The nanobody covered a patch of loops and short strands on an acyltransferase from Bacteroidota. Isoleucine and proline side chains offered nonpolar surface there, among a histidine, serines, aspartates and backbone groups available for hydrogen bonding.

Target sequence: MEACTKIITTLSWIRGTDKGHVHIGEDTWIGPFTVIDGEYDHITLGRGVNVSSGAQILTHDTVKRCITGREYAHIDHKPTTIGDHVFIGTNAVILKGCHIGDRSVVAAGAVVLEDTIVPSDSLVYGVPAKIKPLQKPHANPLQ

Starting nanobody: DVQLVESGGGLVQPGGSLRLSCAASESIFRNNEMAWYRQGPGEQRELVAVITISGRAGYADSVKGRFTISRDNAKNMVYLLMSNLRPEDTAVYYCNRSSSEPWGQGTQVTVSS

Computed backbone of the complex, before any changes:
């Protein structure tokens, strides 16, 4: 079977490809109105990742630069990594320095704070996001 | 095979320290983040600490500044150094590469005056 990556670039803002910062695995789907911001640091998306519409995956911020009136002049940046077969829900926000382990689900609207490390097979939800085991589907009568 | 063996638990007074060890098989350990979880009586298993292959660590808010996770990739070992222990840290502690099966037997930590 041929592997392919599908990216909706006309409706997705993917930054940092010209810098070699963006690494996207095969069979990954990136939906519309998404931000994949690798301008200031590396973003890795594994294979078979789904990035739902409106999700934002970030690698930098200017918080300190702003609140110190430019006395702190640097842009803070950290790499962000998404494992294989991760589902990222609609309008989720993943801040700089995060690692999302394989087969995890980031629920719609979750805000994953900087430097969060999520082990594989987790559910990540809420604002600020919490982490719990991903529940296996229940068998139903038709199975 | 399931090869997750936790050790180092015990009874300790509040403010004390313990060092937990986890021996993991190569198939569980290699190329994976490793984590410590805990489960208190009648509670759900909760993430305590996680460490990536490169050594980046993350901690639950309840243990930040008190617990340190580390790994020895050559020996397939993960450690949890627990200091300034509190009664609420009482739980069975488990290591794993993920939030799901398989699980080891765990190691009991009891913090009691």
């Amino acid at each position: 079977m041929e592997a392919c990556t599908k990216i909706i670039t006309t409706l997705s803002w993917i930054r940092g490809t010209d810098k070699g910062h963006v690494h996207i695995g095969e069979d990954t789907w990136i939906g519309p109105f998404t931000v994949i911001d690798g301008e200031y640091d590396h973003i890795t998306l594994g294979r078979g990742v789904n990035v739902s519409s409106g999700a934002q995956i970030l690698t930098h911020d200017t918080v300190k630069r702003c609140i110190t009136g430019r006395e702190y002049a640097h842009i803070d940046h950290k790499p962000t990594t998404i494992g294989d077969h991760v589902f990222i829900g609609t309008n989720a926000v993943i801040l700089k320095g995060c690692h999302i382990g394989d087969r995890s689900v980031v629920a719609a609207g979750a805000v994953v704070l900087e430097d969060t490390i999520v082990p594989s097979d987790s559910l990540v939800y809420g604002v600020p996001a919490k982490i719990k085991p991903l529940q296996k589907p229940h068998a139903n009568p038709l199975q | 095979d399931v090869q997750l063996v936790e050790s180092g638990g015990g009874l300790v007074q509040p403010g004390g320290s313990l060092r937990l060890s986890c021996a993991a098989s190569e198939s569980i350990f290699r190329n994976n983040e490793m984590a410590w979880y805990r489960q208190g009586p009648g509670e759900q298993r909760e993430l305590v600490a996680v460490i990536t292959i490169s050594g980046r660590a993350g901690y639950a808010d309840s243990v930040k500044g008190r617990f340190t996770i580390s790994r020895d990739n050559a020996k397939n070992m993960v450690y949890l150094l627990m200091s300034n222990l509190r009664p609420e840290d009482t739980a069975v502690y488990y290591c794993n590469r993920s939030s799901s099966e398989p699980w080891g037997q765990g190691t009991q930590v009891t913090v009691s005056s």

All structures were computed, and each outcome came from comparing predicted interfaces, with nothing measured. Numbering runs sequentially along each chain and follows no antibody scheme. Every replacement was made in the binder, and each candidate was compared with the parent sequence, meaning the best design up to that point.

## Candidate 1

The first candidate combined p.Ala57Trp and p.Gly58Met in CDR2 with p.Ser98Thr and p.Ser99Asn in CDR3. Both CDR2 residues had grazed target Ile117. Binder Ser98 had hydrogen-bonded to target Asp121, and binder Ser99 to target Ser120 and Ser122.

Predicted affinity was lower. No reliable binding arrangement emerged, so crowding by four larger side chains was only a possible explanation.

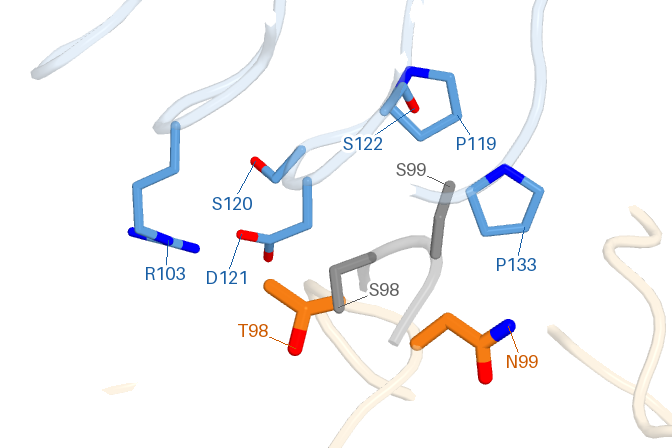
Replacements p.Ser98Thr and p.Ser99Asn near target Ser120, Asp121 and Ser122, with old side chains gray, new ones orange and target residues blue. These views use one predicted model apiece and draw its polar contacts as dashes; some don't hold up in repeat predictions, and the text doesn't count them.

## Candidate 2

Here p.Gly58Ala, at the fringe of target Ile117, accompanied p.Ser98Asn and p.Ser100Pro. Both outgoing serines had hydrogen-bonded to target Asp121.

The candidate came out far behind in the prediction and could not be placed with confidence. Removing both hydroxyl partners of one carboxylate may have contributed, especially as proline cannot donate a hydrogen bond.

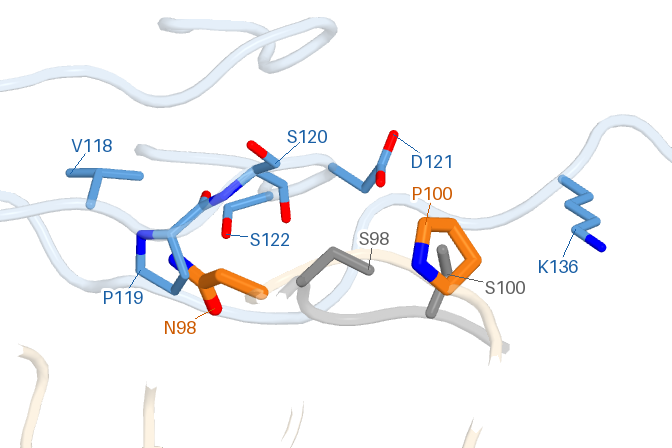
Replacements p.Ser98Asn and p.Ser100Pro, laid onto the parent's pose beside target Asp121 and Lys136.

## Candidate 3

Two arginines were exchanged through p.Arg56Ser and p.Arg97Asn. The first had formed a salt bridge with target Asp115 and a hydrogen bond to the backbone of target Gly97. The second had sat near the similarly charged target Arg103.

The pair was predicted to be harmful, and its contacts were uncertain. Serine was perhaps too short to reach the target from position 56, outweighing any relief of repulsion.

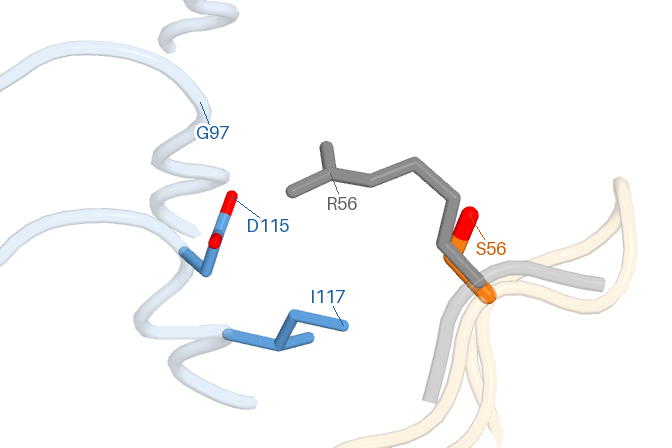
Replacement p.Arg56Ser with target Gly97, Asp115 and Ile117.

## Candidate 4

This candidate carried p.Ala57Pro and p.Gly58Pro, where the binder had brushed target Ile117, plus p.Ser99Gly. The serine had bonded to target Ser120 and Ser122 and rested against target Pro133.

Predicted affinity was much lower, with no dependable structure to inspect. Consecutive prolines could have distorted CDR2, while glycine could have loosened CDR3.

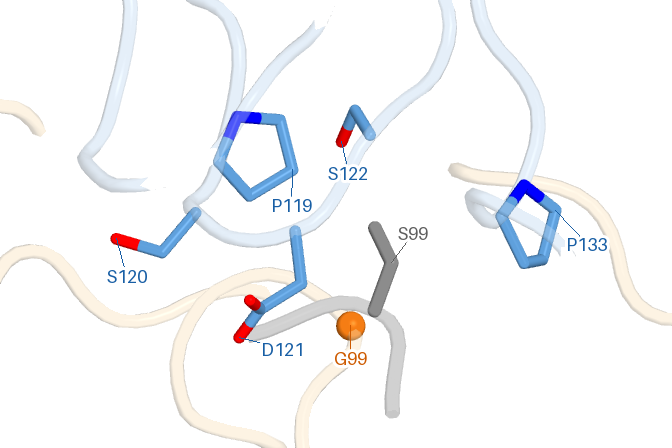
Replacement p.Ser99Gly, overlaid on the parent's pose near target Ser120, Ser122 and Pro133.

## Candidate 5

In CDR3, p.Arg97Ala removed the positive charge near target Arg103, and p.Ser99Asp replaced the hydrogen-bonding partner of target Ser120 and Ser122.

Together they were predicted to be harmless but brought no gain, so the parent sequence stayed. Binder Ala97 grazed target Pro119, and binder Asp99 retained only the contact with target Pro133. Binder Ser98 lost its bond to target Asp121, while binder Glu33 and Val50 gained packing against target His99 and Pro119, respectively. These gains and losses may have cancelled.

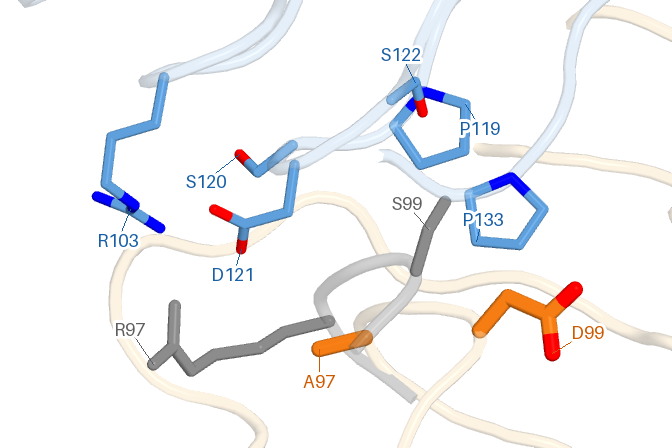
Replacements p.Ser99Asp and p.Arg97Ala with target Arg103, Pro119 and Pro133.

## Candidate 6

Next came p.Thr52Ser, p.Arg56Lys and p.Arg97Phe. The threonine had lain against target His99 and Ile117, binder Arg56 had engaged target Gly97 and Asp115, and binder Arg97 had neighboured target Arg103.

The candidate came out about level in the prediction and was not kept. Lysine preserved both polar interactions, suggesting that another long, positive side chain could serve there. Binder Ser52, lacking threonine's methyl group, held no steady contact, and the phenylalanine only skimmed target Ser120.

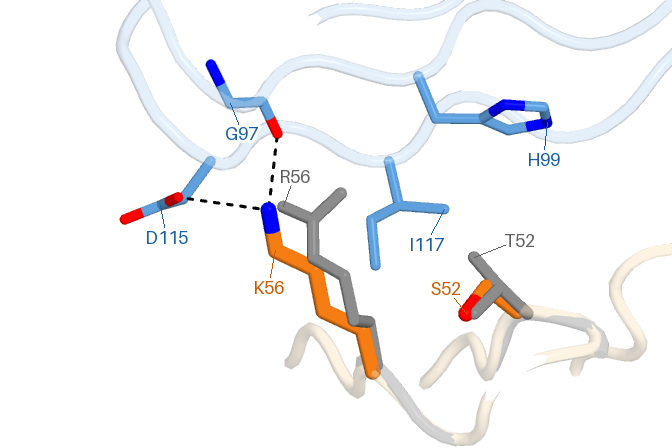
Replacements p.Arg56Lys and p.Thr52Ser beside target Gly97, His99, Asp115 and Ile117.

## Candidate 7

With p.Val50Ala, a CDR2 side chain lying against target Ile117 was shortened, while p.Ser100Asn lengthened a CDR3 partner of target Asp121.

Predicted affinity was higher, and both replacements entered the parent sequence. Alanine still met target Ile117, and asparagine hydrogen-bonded to the backbone of target Leu134. Binder Arg56 traded its salt bridge for bonds to target Pro79 and Thr81. The amide's longer reach or a closer fit around alanine might explain the gain, but neither replacement was tested alone.

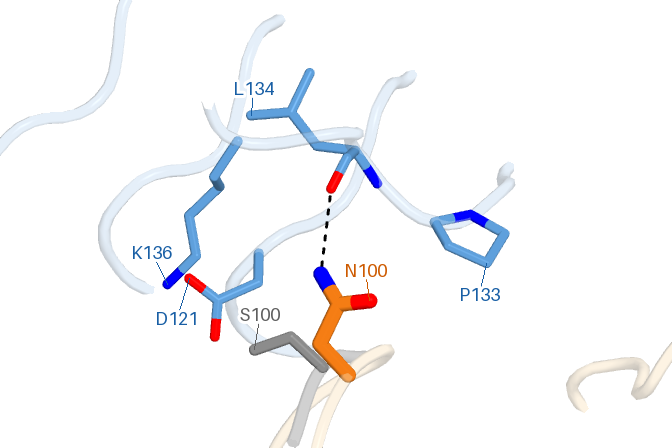
Replacement p.Ser100Asn near target Asp121, Pro133 and Leu134.

## Candidate 8

Four replacements arrived together: p.Glu33Phe, p.Arg56Ser, p.Gly58Glu and p.Ser98Ala. The CDR1 glutamate had hydrogen-bonded to target His99 and Ser120, the arginine to target Pro79, Thr81 and Gly97, and the serine to target Asp121. The glycine had made only glancing contacts.

This set was predicted to be very harmful, and no convincing complex formed in the model. Stripping hydrogen-bonding groups from all three loops at once was a plausible cause.

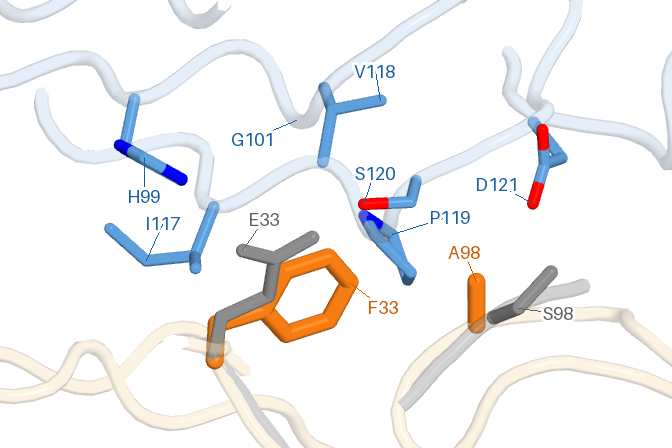
Replacements p.Glu33Phe and p.Ser98Ala, laid onto the parent's pose with target His99, Ser120 and Asp121.

## Candidate 9

This candidate paired p.Gly58Ser with p.Ser99Pro. The glycine had scarcely reached target Asp115 and Ile117, whereas the serine had bonded to target Ser120 and Ser122.

It came out ahead in the prediction and became the parent sequence. Binder Ser58 settled against target Thr116 and Ile117, hydrogen-bonding to the latter's backbone. The proline gave up serine's bonds but lay against target Asp121 and Pro133, and binder Ala35 and Ala50 now met target Pro119. The new CDR2 bond and broader packing apparently outweighed the losses.

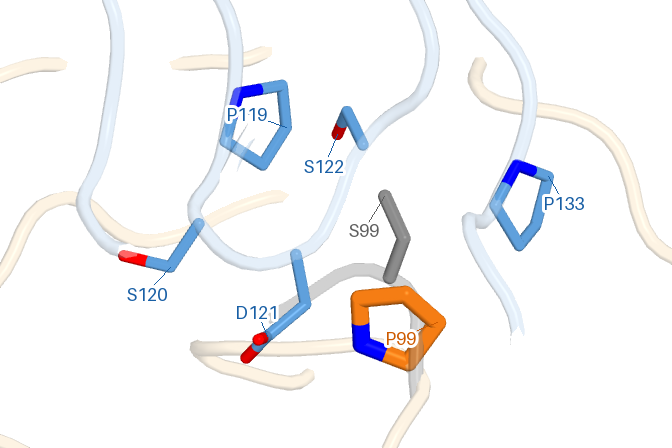
Replacement p.Ser99Pro among target Ser120, Asp121, Ser122 and Pro133.

## Candidate 10

Two reversions, p.Ala50Val and p.Ser58Gly, joined p.Glu33Gln. The alanine had contacted target Ile117 and Pro119, the serine target Thr116 and Ile117, and the glutamate target His99, Pro119 and Ser120.

Predicted affinity was far lower, and the binder's placement was unresolved. Glycine could not supply serine's hydroxyl, and valine may have fitted less well, although the glutamine could also have contributed.

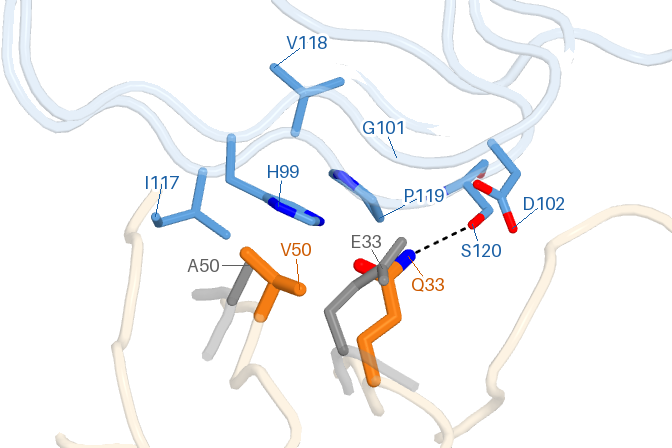
Replacements p.Glu33Gln and p.Ala50Val near target His99, Ile117 and Pro119.

## Candidate 11

Two tryptophans entered CDR2 through p.Ile51Trp and p.Ala57Trp. Both old residues had lightly touched target Ile117, and the alanine also target Asp115.

The prediction put this candidate far behind. Binder Trp51 found no lasting contact, and binder Trp57 merely brushed target Ile117. The framework gained contacts with target Ile131, Lys132 and Pro133, while binder Ala35 and Ser98 lost packing against target Pro119 and Asp121, respectively. The bulky rings may have tilted the binder without adding useful surface.

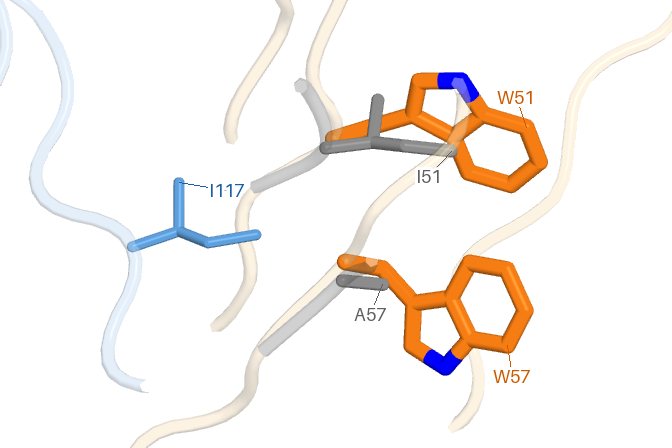
Replacements p.Ala57Trp and p.Ile51Trp beside target Ile117.

## Candidate 12

The replacements were p.Ala57Met, p.Pro99Asp and p.Asn100Trp. The alanine had been marginal to the interface, the proline had rested against target Asp121 and Pro133, and the asparagine against target Asp121 and Lys136.

They were predicted to be strongly harmful and left no trustworthy contacts to read. Aspartate at position 99 had been tolerated in candidate 5, so the added bulk or the loss of proline's packing seemed likelier causes than charge alone.

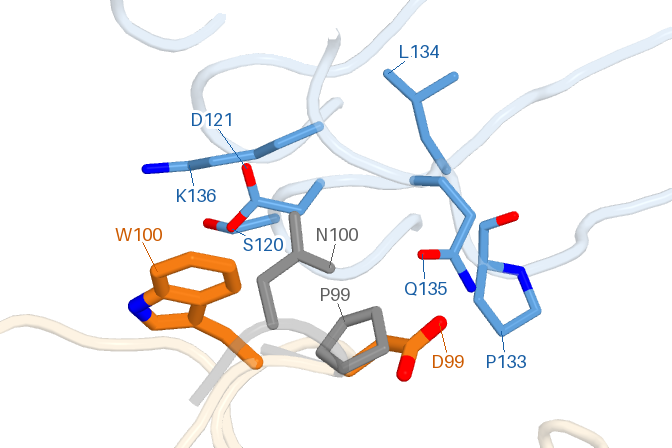
Replacements p.Asn100Trp and p.Pro99Asp, overlaid on the parent's pose near target Asp121, Pro133 and Lys136.

## Candidate 13

Two small side chains grew through p.Ala35Leu and p.Ala50His. Both alanines had sat against target Pro119, and binder Ala50 also against target Ile117.

Predicted affinity was much lower. The model settled on no clear arrangement, but this nonpolar patch probably left too little room for one or both larger residues.

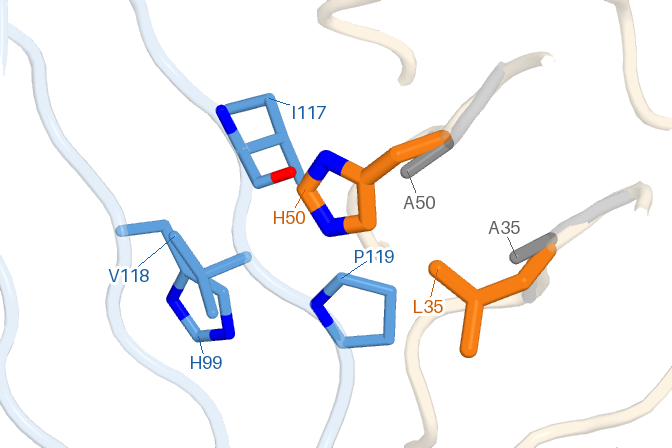
Replacements p.Ala50His and p.Ala35Leu, laid onto the parent's pose by target Ile117 and Pro119.

## Candidate 14

This candidate combined p.Glu33Ile, p.Ser58Asn, p.Pro99Thr and p.Glu101Gly. Binder Glu33 had hydrogen-bonded to target His99 and Ser120, and the serine to the backbone of target Ile117. The proline had met target Asp121 and Pro133, while binder Glu101 had lacked a steady partner.

The combination was predicted to be helpful, and all four were carried forward. Isoleucine lay against target His99, Ile117 and Pro119, and asparagine bonded to the backbone of target Asp115. Threonine restored the bonds to target Ser120 and Ser122 while contacting target Lys132 and Pro133, plausibly because it offers a backbone NH, a hydroxyl and a methyl group. Binder Arg97 also gained a backbone bond to target Ser120, though some packing elsewhere was lost. No single replacement could be credited.

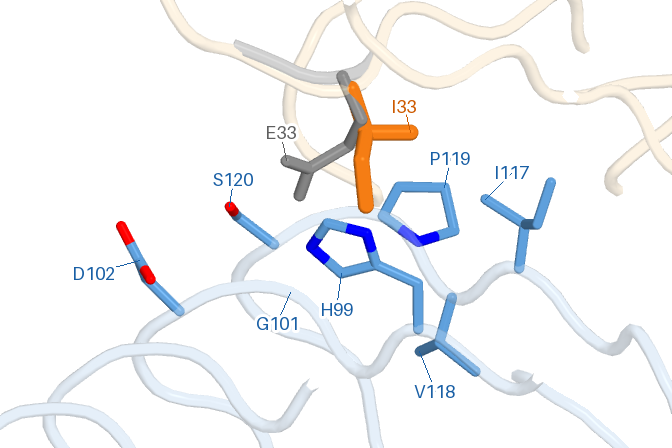
Replacement p.Glu33Ile with target His99, Ile117, Pro119 and Ser120.

## Candidate 15

Next were p.Ile33Arg, p.Arg97Lys and p.Ser98Val. The isoleucine had covered target His99, Ile117 and Pro119, the arginine's backbone had bonded to target Ser120, and the serine had bonded to target Asp121.

The candidate fell far behind in the prediction, with no credible docking. A long, charged side chain may have suited the largely nonpolar patch poorly, and valine had no hydroxyl to offer the aspartate.

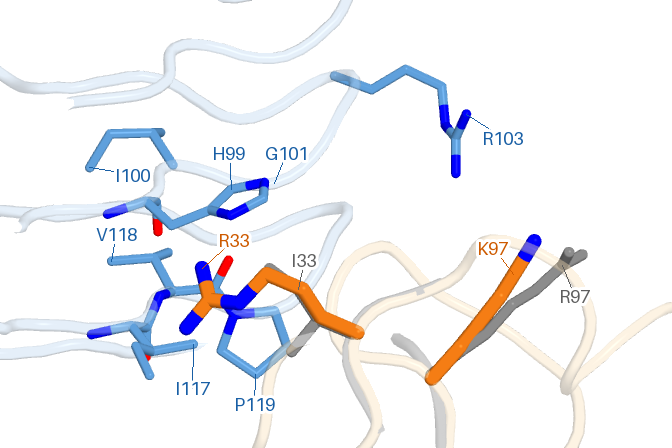
Replacements p.Ile33Arg and p.Arg97Lys, overlaid on the parent's pose near target His99, Arg103 and Ile117.

## Candidate 16

Here p.Arg30Ser and p.Ser54Glu changed residues without stable target contacts, and p.Arg56His replaced one that had bonded to the backbone of target Gly97.

Predicted affinity was higher, and all three were kept. Binder His56 rested against target His99, positions 30 and 54 still had no steady partner, and binder Ile33 lost contact with target Pro119. Packing between the histidines or the reduced positive charge may have helped, but the contacts did not settle the cause.

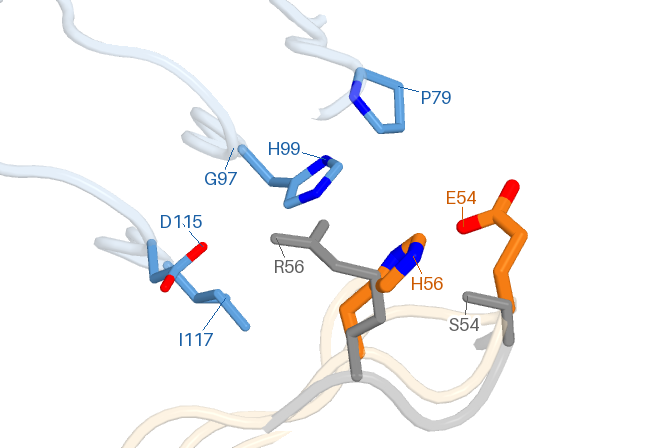
Replacements p.Arg56His and p.Ser54Glu with target Gly97, His99 and Asp115.

## What the predictions favored

Candidate 16 was the best design overall, with far higher predicted affinity than the start. It carried p.Arg30Ser, p.Glu33Ile, p.Val50Ala, p.Ser54Glu, p.Arg56His, p.Gly58Asn, p.Ser99Thr, p.Ser100Asn and p.Glu101Gly, and its interface was modelled with confidence.

Final nanobody: DVQLVESGGGLVQPGGSLRLSCAASESIFSNNIMAWYRQGPGEQRELVAAITIEGHANYADSVKGRFTISRDNAKNMVYLLMSNLRPEDTAVYYCNRSTNGPWGQGTQVTVSS

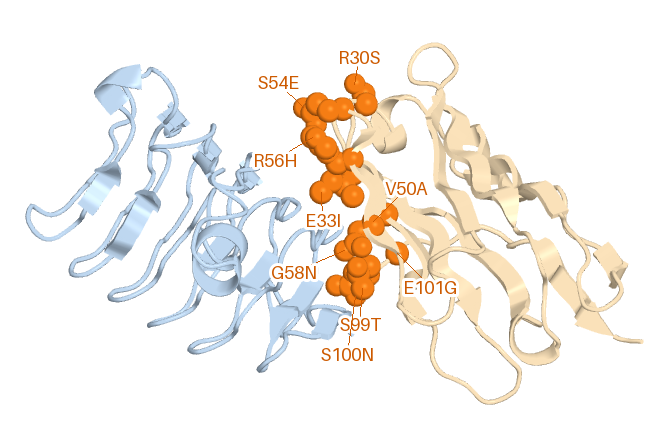
The whole final complex, with the target pale blue, the binder pale orange and side chains that differ from the start as orange spheres.

Because replacements always came in groups, preferences at single positions remained inferences. Over target His99, Ile117 and Pro119, the predictions favored compact packing from binder Ile33 and Thr52, small alanines at 35 and 50, and His56, supported by framework Tyr37 and Leu47.

Around that patch they favored short, neutral hydrogen-bonding side chains. Serine or asparagine at binder position 58 and asparagine at 100 reached the target's backbone, binder Ser98 paired with target Asp121, and binder Thr99 engaged target Ser120 and Ser122 while resting on target Pro133.

The predictions disfavored combinations that put bulk at binder positions 35, 50, 51 or 57, prolines in CDR2, serine at 56, or arginine, phenylalanine or glutamine at 33. Every candidate that replaced binder Ser98 also came out behind, making that small hydroxyl a sensible one to preserve.